# Mutating a nanobody against the flagellar protein FlgN

The nanobody covered a patch of FlgN, a flagellar protein from Anaerosalibacter massiliensis, formed by the end of one helix, the loop leaving it, the next helix and the turn beyond. The target's N-terminus lay alongside. Every structure and every effect on binding described here was computed, and none was measured.

Target sequence: MVTFKEELMRILEKQLDLLINLDRVVVEKTELIIDNDVDRLNEMITKEERLIDKIASLELEREHLLDSWGITKEMPLSTIISEMPGEKKDIEILREKLCNILISIDEKNKTNNFLIKDSLEWIEFNLNLMTNATTPYIYGNENKKTSSKNNFFDRQV

Starting nanobody: QVQLQESGGGLVQAGGSLRLSCAASGSVSSIYLMGWYRQAPGKQRELLASIFESGKTSYADSVKDRFTISRDNAKNTVYLQINSLKPEDTAVYYCNSLAADDSEELYAYWGQGTQVTVSS

Modelled complex:
């Protein structure tokens, strides 16, 4: 029998690995823009898009896992962890690492790509980086990525 | 080992109300989360509402205006108040629990379900 904490940490660790790779891609992209290296920039944009697609697929997996355990997709990760009984230092450290890498990517990518920004906002929303809501939607009543203005989800549809 | 027993289902006319109950018994050290699902004929099981030991709740959008979840921690019992019932609410309603054993590991437990039938 696999525990709830084990399943959740497995998905979050995979998300962290992909985000670390995306952070490297964002750094390389900025350098290629500065150097005006159009051919390598195009290759890096393609790599970035592939990473974003994998991150989106893991986020759907996380939503399905949470649903199967009785947790609605709107529940922030910080709430899920704070309500856990027992020792939770390891999963809290993982949440902090995810938060830190998301902030790092956002800071590096302010001018580069709104597709990455949309993916980060969705993850931040679900990881409880918003100050005042468990289900904040940036632009309205749908409260979901289908109402998002980012091209990341439009490309998948 | 935890056993979940639902009660309170039955036949009700549209516009009516029901209160479902789910009692947890057996060898359990703590109950992290309790919740309610339903499954209508030919449809997938749907998460409706959940409640943490702290009392914090979450609801599916489809039911948040009509359904209320609550719990009595002393009785290890969760309730689902279902108001303004519609024929489309006809389904088997299942209780679910994430509970810790002595090792503080969380396991999922399911009830057998209780039928709710809403007549027009």
């Amino acid at each position: 029998m696999v525990t709830f904490k084990e399943e959740l940490m497995r998905i979050l660790e995979k998300q962290l690995d992909l985000l670390i790779n995306l952070d490297r891609v964002v750094v390389e992209k900025t350098e290629l823009i500065i150097d005006n290296d159009v051919d390598r920039l195009n290759e890096m944009i393609t790599k970035e898009e592939r990473l974003i697609d994998k991150i989106a697929s893991l986020e759907l997996e996380r939503e399905h896992l949470l649903d199967s355990w009785g947790i609605t997709k709107e529940m922030p990760l910080s709430t899920i962890i704070s309500e856990m009984p027992g020792e939770k230092k390891d999963i809290e450290i993982l949440r902090e690492k995810l938060c830190n890498i998301l902030i790092s990517i956002d800071e590096k990518n302010k001018t580069n790509n709104f597709l990455i920004k949309d993916s980060l906002e969705w993850i931040e929303f679900n990881l409880n980086l918003m100050t005042n809501a468990t289900t904040p939607y940036i632009y309205g009543n749908e409260n979901k990525k289908t109402s998002s203005k980012n091209n990341f989800f439009d490309r998948q549809v | 080992q935890v056993q979940l027993q639902e009660s309170g289902g039955g036949l009700v006319q549209a516009g009516g109300s029901l209160r479902l109950s789910c009692a947890a018994s057996g060898s359990v050290s703590s109950i992290y989360l309790m919740g309610w699902y339903r499954q209508a004929p030919g449809k997938q099981r749907e998460l409706l509402a959940s409640i943490f030991e702290s009392g914090k709740t979450s609801y599916a959008d489809s039911v948040k205006d009509r359904f209320t979840i609550s719990r009595d921690n002393a009785k290890n019992t969760v309730y689902l108040q279902i108001n303004s019932l519609k024929p489309e609410d006809t389904a088997v309603y299942y209780c679910n629990s994430l509970a810790a054993d002595d090792s503080e590991e969380l396991y999922a437990y399911w009830g057998q379900g209780t039928q709710v039938t809403v007549s027009s």

Residues are numbered sequentially along each chain, without an antibody numbering scheme. At the outset, the binder's framework residues Y37 and L47 lay against the target between D67 and T72. CDR2 followed the target from G70 to E83, CDR1 reached G70, I71 and the area around P85, and CDR3 covered M1, T3, F4, W69 and P85. Each new design was made from the best one so far, called the working design, and compared with it.

## The central loop and its flanks

In the S58->G variant, the binder's predicted hold on the target was stronger. The CDR2 serine had rested on the target's T72 and hydrogen-bonded to it, whereas glycine only grazed T72, E74 and M75. The binder's Y59 gained a backbone hydrogen bond to the target's E74, while its Y32 lost a bond to the target's I80 backbone and its A108 left the target's W69. Removing the side chain may have let CDR2 settle more favorably along the loop. This became the working design.

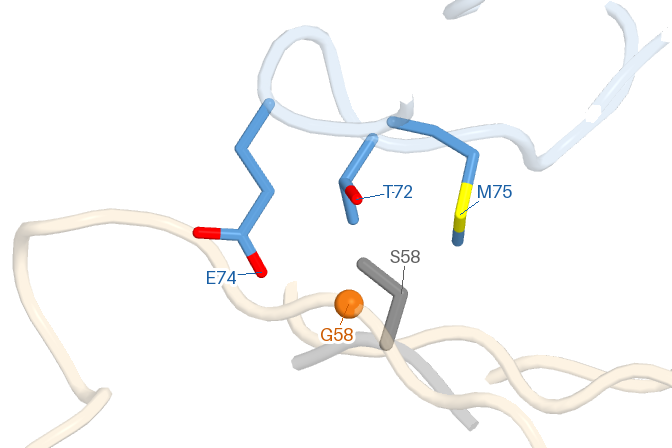
S58->G beside the target's T72, E74 and M75, with the old side chain in gray, the new in orange and target residues in blue. Here and below, any dashes link polar atoms that lie close in one sampled model; only those that persist from model to model count as bonds in the text.

There was reason to expect that S50->Y with L98->K would make binding much weaker. The complex could not be modelled reliably, so only the old contacts offered clues. In CDR2, S50 had hydrogen-bonded to the target's G70 backbone, where tyrosine may not fit. In CDR3, L98 had leaned on the target's W69, where lysine would bring a charge to a hydrophobic contact. Both mutations were dropped.

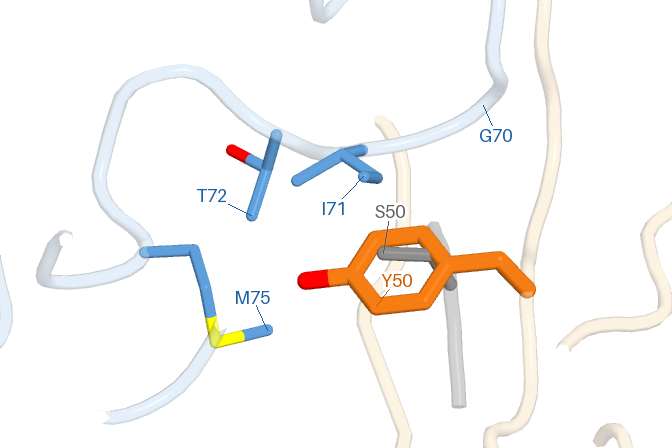
S50->Y with the target's G70, I71, T72 and M75.

When E104->D was applied, predicted binding stayed about flat. The CDR3 glutamate had skimmed the target's G86, and the shorter aspartate settled against P85 and G86. The binder's F52 and L106 also picked up the target's T79 and F4, respectively. The added contacts brought no clear benefit, and the working design stood.

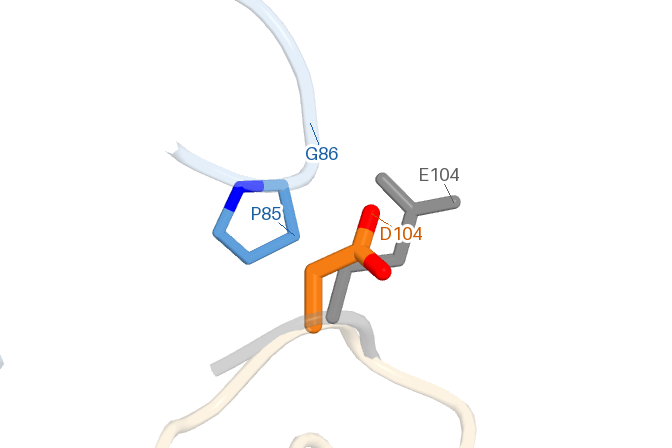
E104->D with the target's P85 and G86.

## CDR2 and the helix around the target's E83

In the K56->V variant, the modelled hold on the target was essentially unchanged. Lysine had formed a salt bridge with the target's E83, while valine only brushed M75, T79 and E83. The bridge was apparently worth little, as is common for ion pairs exposed to water. Lysine was retained.

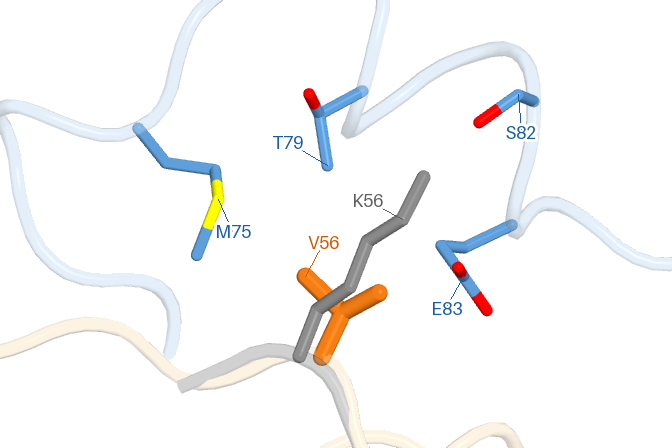
K56->V with the target's M75, T79, S82 and E83.

The combination of F52->H, K56->I, L98->F and Y107->F was expected to weaken binding greatly, and it yielded no trustworthy placement of the binder. F52 had lain on the target's M75 and E83, K56 had paired with E83, and L98 and Y107 had met W69 and M1. Since position 56 had tolerated valine, the more polar histidine at 52 and the bulkier ring at 98 were plausible suspects. None of the mutations was kept.

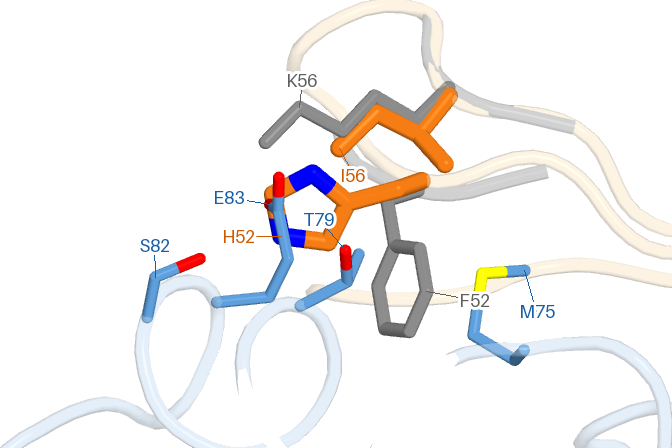
F52->H and K56->I, laid onto the earlier design's pose, with the target's M75, T79, S82 and E83.

With F52->E, E104->D, E105->Y and Y107->S applied, predicted binding went sharply down, and the binding arrangement was uncertain. Glutamate at 52 would replace a ring on the target's M75 with a negative charge near E83. The binder's E105 and Y107 had touched the target's T3 and M1, so that edge was altered too. Only E104->D, near the target's G86, had already looked harmless alone. The design was set aside.

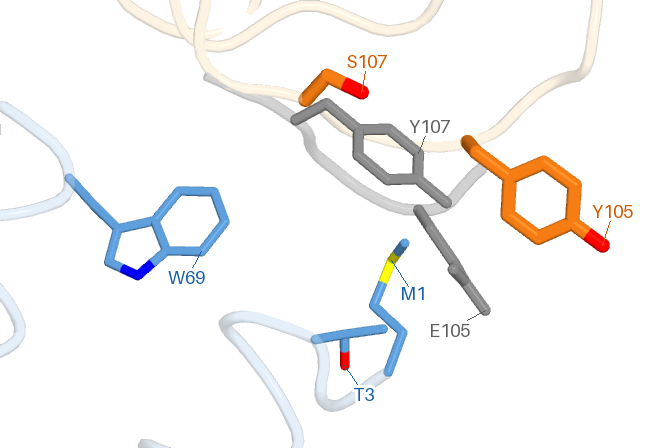
E105->Y and Y107->S, laid onto the earlier design's pose, with the target's M1, T3 and W69.

## Where the CDRs meet the target's E83 and P85

In the variant carrying V28->T, Y32->V, E53->R and T57->K, the computed hold was stronger. In CDR1, position 28 made no lasting contact either way, and position 32 traded tyrosine's contact with the target's P85 for a faint one with E83. In CDR2, R53 just reached E83, which glutamate had not, and position 57 stayed at the fringe of the target's E74 and M75. The binder's F52 and K56 gained the target's T79, and its A100 gained P85.

Added positive charge near the target's glutamates may have helped, although no single mutation could be credited. All four entered the working design.

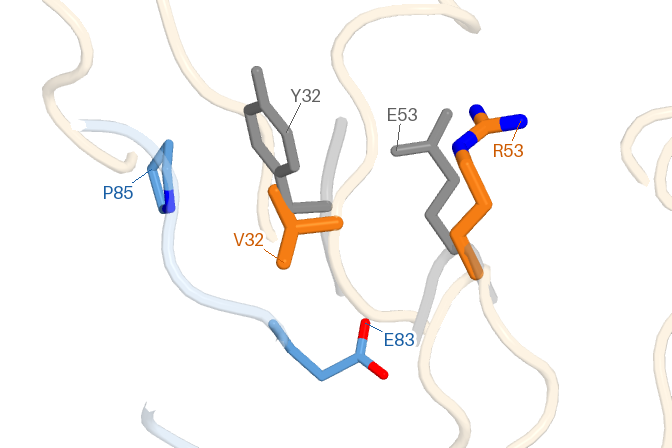
Y32->V and E53->R with the target's E83 and P85.

There was reason to expect much weaker binding from V32->K with K57->L. Position 32 lost its faint contact with the target's E83, and position 57 lost E74 while still grazing M75. The binder's A100 and L106 both came away from the target's P85. That loss of hydrophobic cover may have mattered more than the small changes at the mutated sites. The pair was discarded.

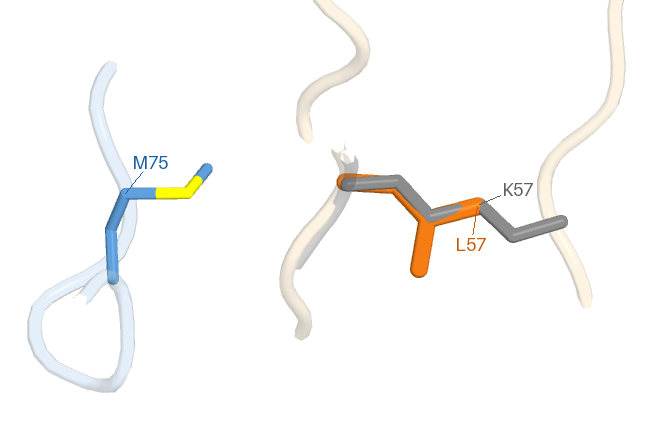
K57->L with the target's M75.

When G58->L and L106->A were applied, predicted binding fell steeply, leaving no dependable model of the complex. Leucine at 58 would add bulk where glycine ran beside the target's T72, E74 and M75. Alanine at 106 would remove most of a side chain that had spanned the target's W69 and P85. Either could have been responsible, and neither was carried forward.

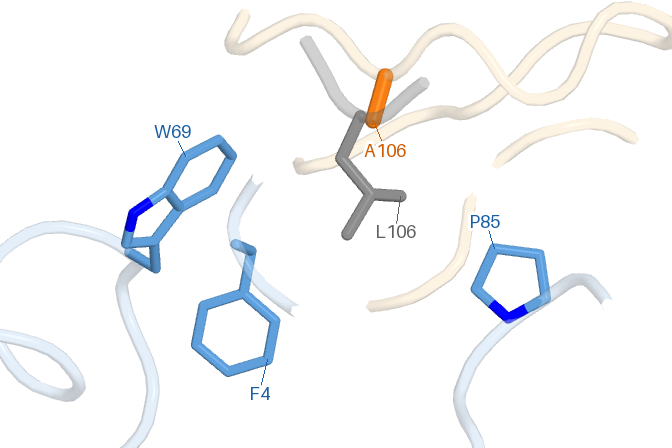
L106->A, laid onto the earlier design's pose, with the target's F4, W69 and P85.

In the variant with V32->T, F52->L, L98->E and A100->P, the predicted hold was far weaker, and the binder could not be placed with confidence. V32 had only skimmed the target's E83, but F52 had covered M75, T79 and E83, L98 had met W69, and A100 had met P85. A smaller residue at 52, a charge against tryptophan or a proline constraining CDR3 could each have done harm. The working design remained as it was.

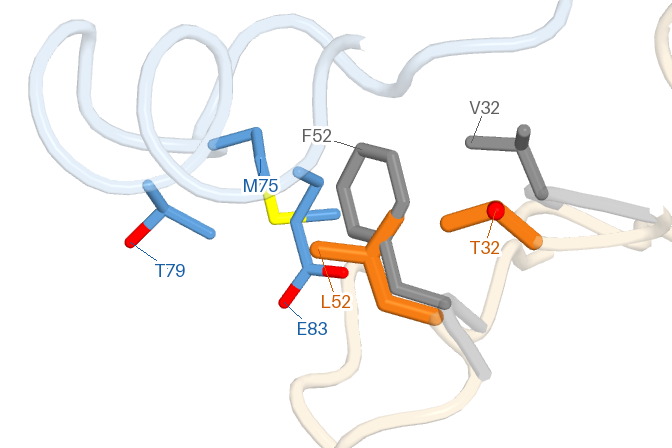
F52->L and V32->T, laid onto the earlier design's pose, with the target's M75, T79 and E83.

Together, S30->G, V32->F, K57->T and E104->D were expected to make binding weaker. Position 30 stayed off the target, while F32 lay against the target's E83 and P85, making more contact than valine had. T57 no longer reached the target's E74, and position 104 shifted from P85 to G86. The contacts did not clearly explain the decline, though this design also removed the lysine near E74. It was not adopted.

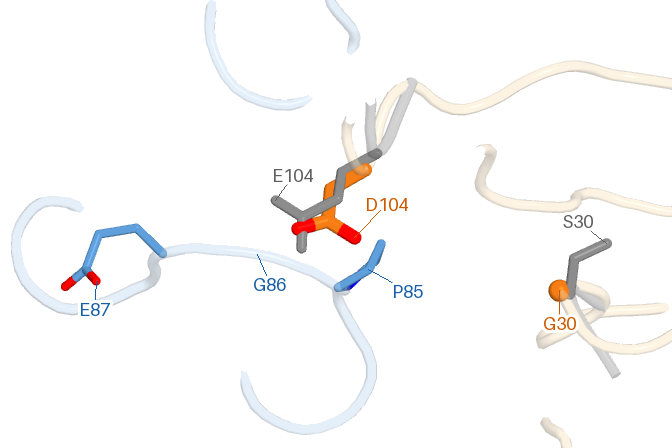
E104->D and S30->G with the target's P85, G86 and E87.

When E104->D was applied alone to this working design, computed binding again stayed roughly flat. Glutamate had touched the target's P85, and aspartate touched both P85 and G86. The binder's F52 gained the target's I71, and its D61 formed a salt bridge with the target's K73. Either acid seemed to suit position 104, and glutamate stayed for the time being.

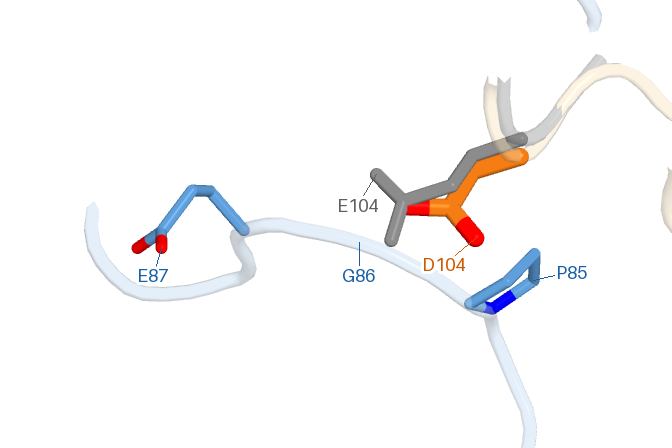
E104->D with the target's P85, G86 and E87.

## The polar contacts of CDR2

In the variant combining L33->V, S50->E, K56->R and Y59->N, the modelled hold was much weaker, with no credible arrangement of the complex. L33 had rested on the target's G70 and I71, and S50 had hydrogen-bonded to the backbone of G70 and T72. K56 had lain on the target's T79, and Y59 had made its backbone bond to E74. Glutamate may have been too long for position 50, but the other mutations clouded that reading. All were dropped.

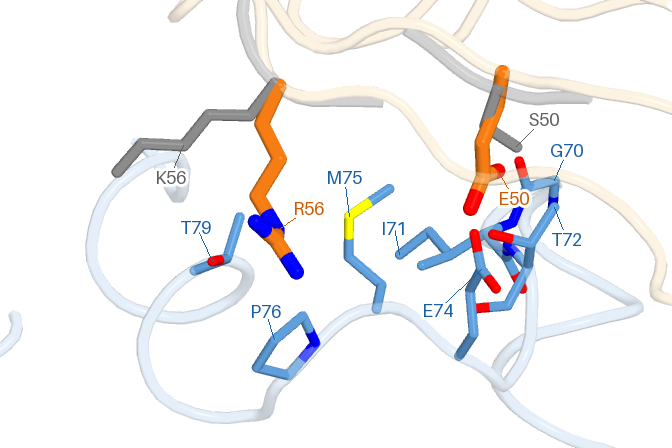
S50->E and K56->R, laid onto the earlier design's pose, with the target's G70, I71, T72, E74, M75, P76 and T79.

There was reason to expect that S54->D would make binding weaker. Serine had hydrogen-bonded to the target's E83, and aspartate put a negative charge beside that same glutamate. The lost bond and the repulsion probably outweighed new contacts from the binder's V32 to the target's E83 and from its F52 to I71 and I80. Serine was retained.

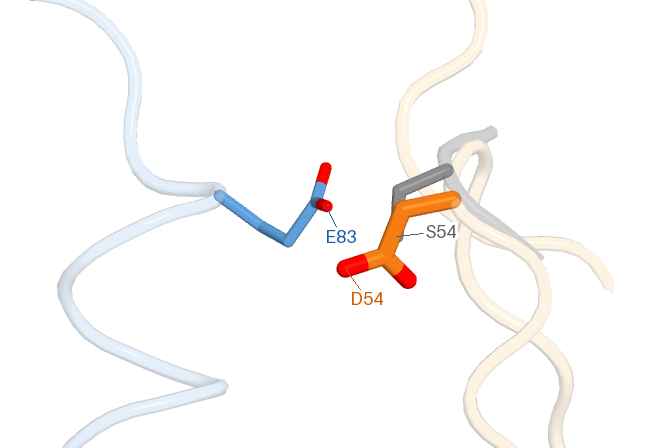
S54->D with the target's E83.

With S50->D and E104->D applied, predicted binding went up. S50 had bonded to the target's backbone at G70 and T72. D50 instead nestled against I71 and T72, hydrogen-bonding to both the backbone and the side chain of T72. Position 104 added the target's G86 to its P85 contact, the binder's V32 closed on the target's E83, and its L33 lost G70.

Because E104->D alone had been neutral in the same background, S50->D was the likely source of the gain. A short carboxylate is well suited to accepting bonds from a threonine's amide and hydroxyl. Both mutations joined the working design.

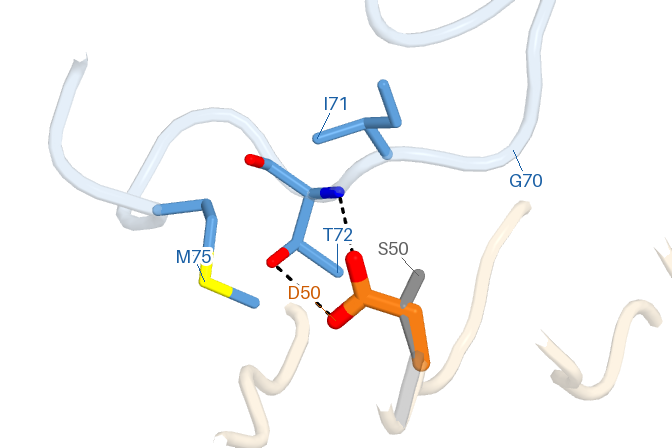
S50->D with the target's G70, I71, T72 and M75.

In the variant bearing S54->Y, K56->F, L98->F and Y107->L, the predicted hold was far weaker, and no convincing complex emerged. S54 had bonded to the target's E83, K56 had rested on T79 and L98 on W69, while Y107 no longer had a steady partner. The new aromatic rings may have crowded the interface, but their effects could not be separated. The design was set aside.

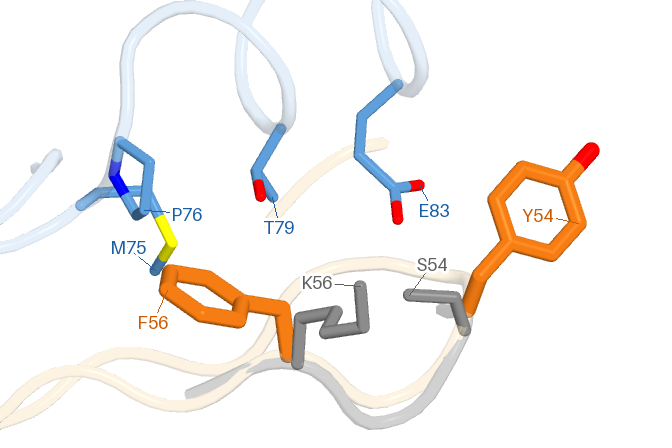
K56->F and S54->Y, laid onto the earlier design's pose, with the target's M75, P76, T79 and E83.

The set D50->S, K56->Y, G58->S and D104->E was expected to weaken binding. Y56 spread beyond the target's T79 onto M75 and P76, S58 bonded to T72 and touched M75, and position 104 kept P85 and G86. However, S50 returned to backbone bonds alone, and the binder's V32, L33 and Y59 lost their links to the target's E83, I71 and E74, respectively. The binder's D61 also sat near the like-charged E74. The result was consistent with the earlier preferences at 50 and 58, and the working design stood.

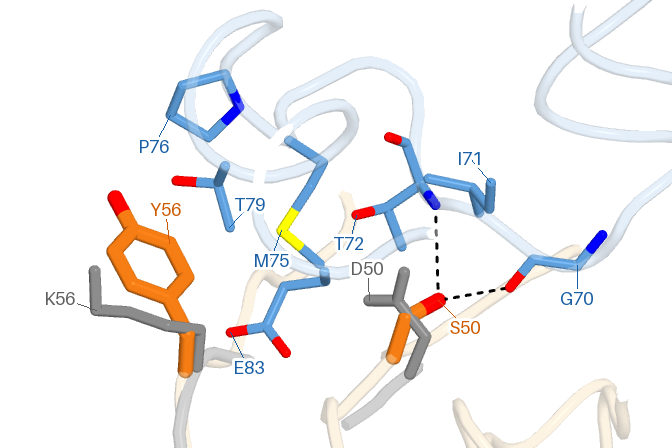
D50->S and K56->Y with the target's G70, I71, T72, M75, P76, T79 and E83.

## What the FlgN surface favored

The best design carried V28->T, Y32->V, S50->D, E53->R, T57->K, S58->G and E104->D. It was predicted to bind far better than the starting nanobody, with moderate confidence in the modelled interface.

Final nanobody: QVQLQESGGGLVQAGGSLRLSCAASGSTSSIVLMGWYRQAPGKQRELLADIFRSGKKGYADSVKDRFTISRDNAKNTVYLQINSLKPEDTAVYYCNSLAADDSDELYAYWGQGTQVTVSS

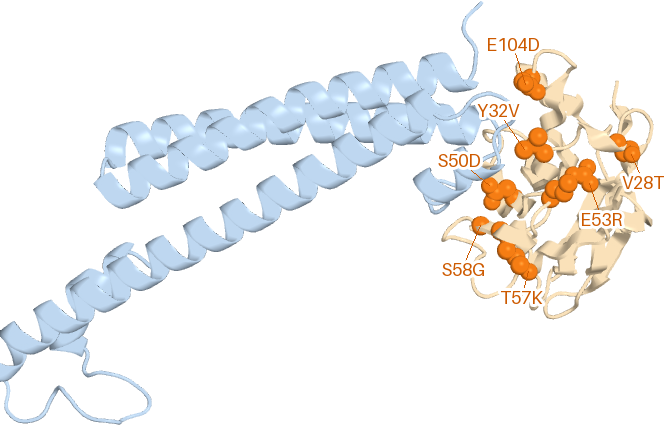
The whole final complex, with the target in pale blue, the binder in pale orange and side chains that differ from the start as orange spheres.

Along the target's central loop, the predictions favored compact residues in the binder: aspartate at 50 to bond with the target's T72, and glycine at 58 beside the backbone bond from Y59 to the target's E74. The binder's L33, Y37 and L47 covered the target from D67 to T72, and its K64 paired with E74. Near the target's E83, the predictions favored serine at 54 over an acid. Valine at 32 and positive residues at 53 and 57 were supported only as part of a group, while 56 and 104 tolerated some change.

The hydrophobic contacts came largely from the binder's F52 on the target's M75 and T79, L98 on W69, A100 on P85, and L106 on F4, W69 and P85. Every design that replaced F52, L98 or L106 fared far worse, though always with other mutations present. The predictions therefore favored keeping these side chains, avoiding negative charge beside the target's E83, and treating added bulk at binder positions 50 and 58 with caution.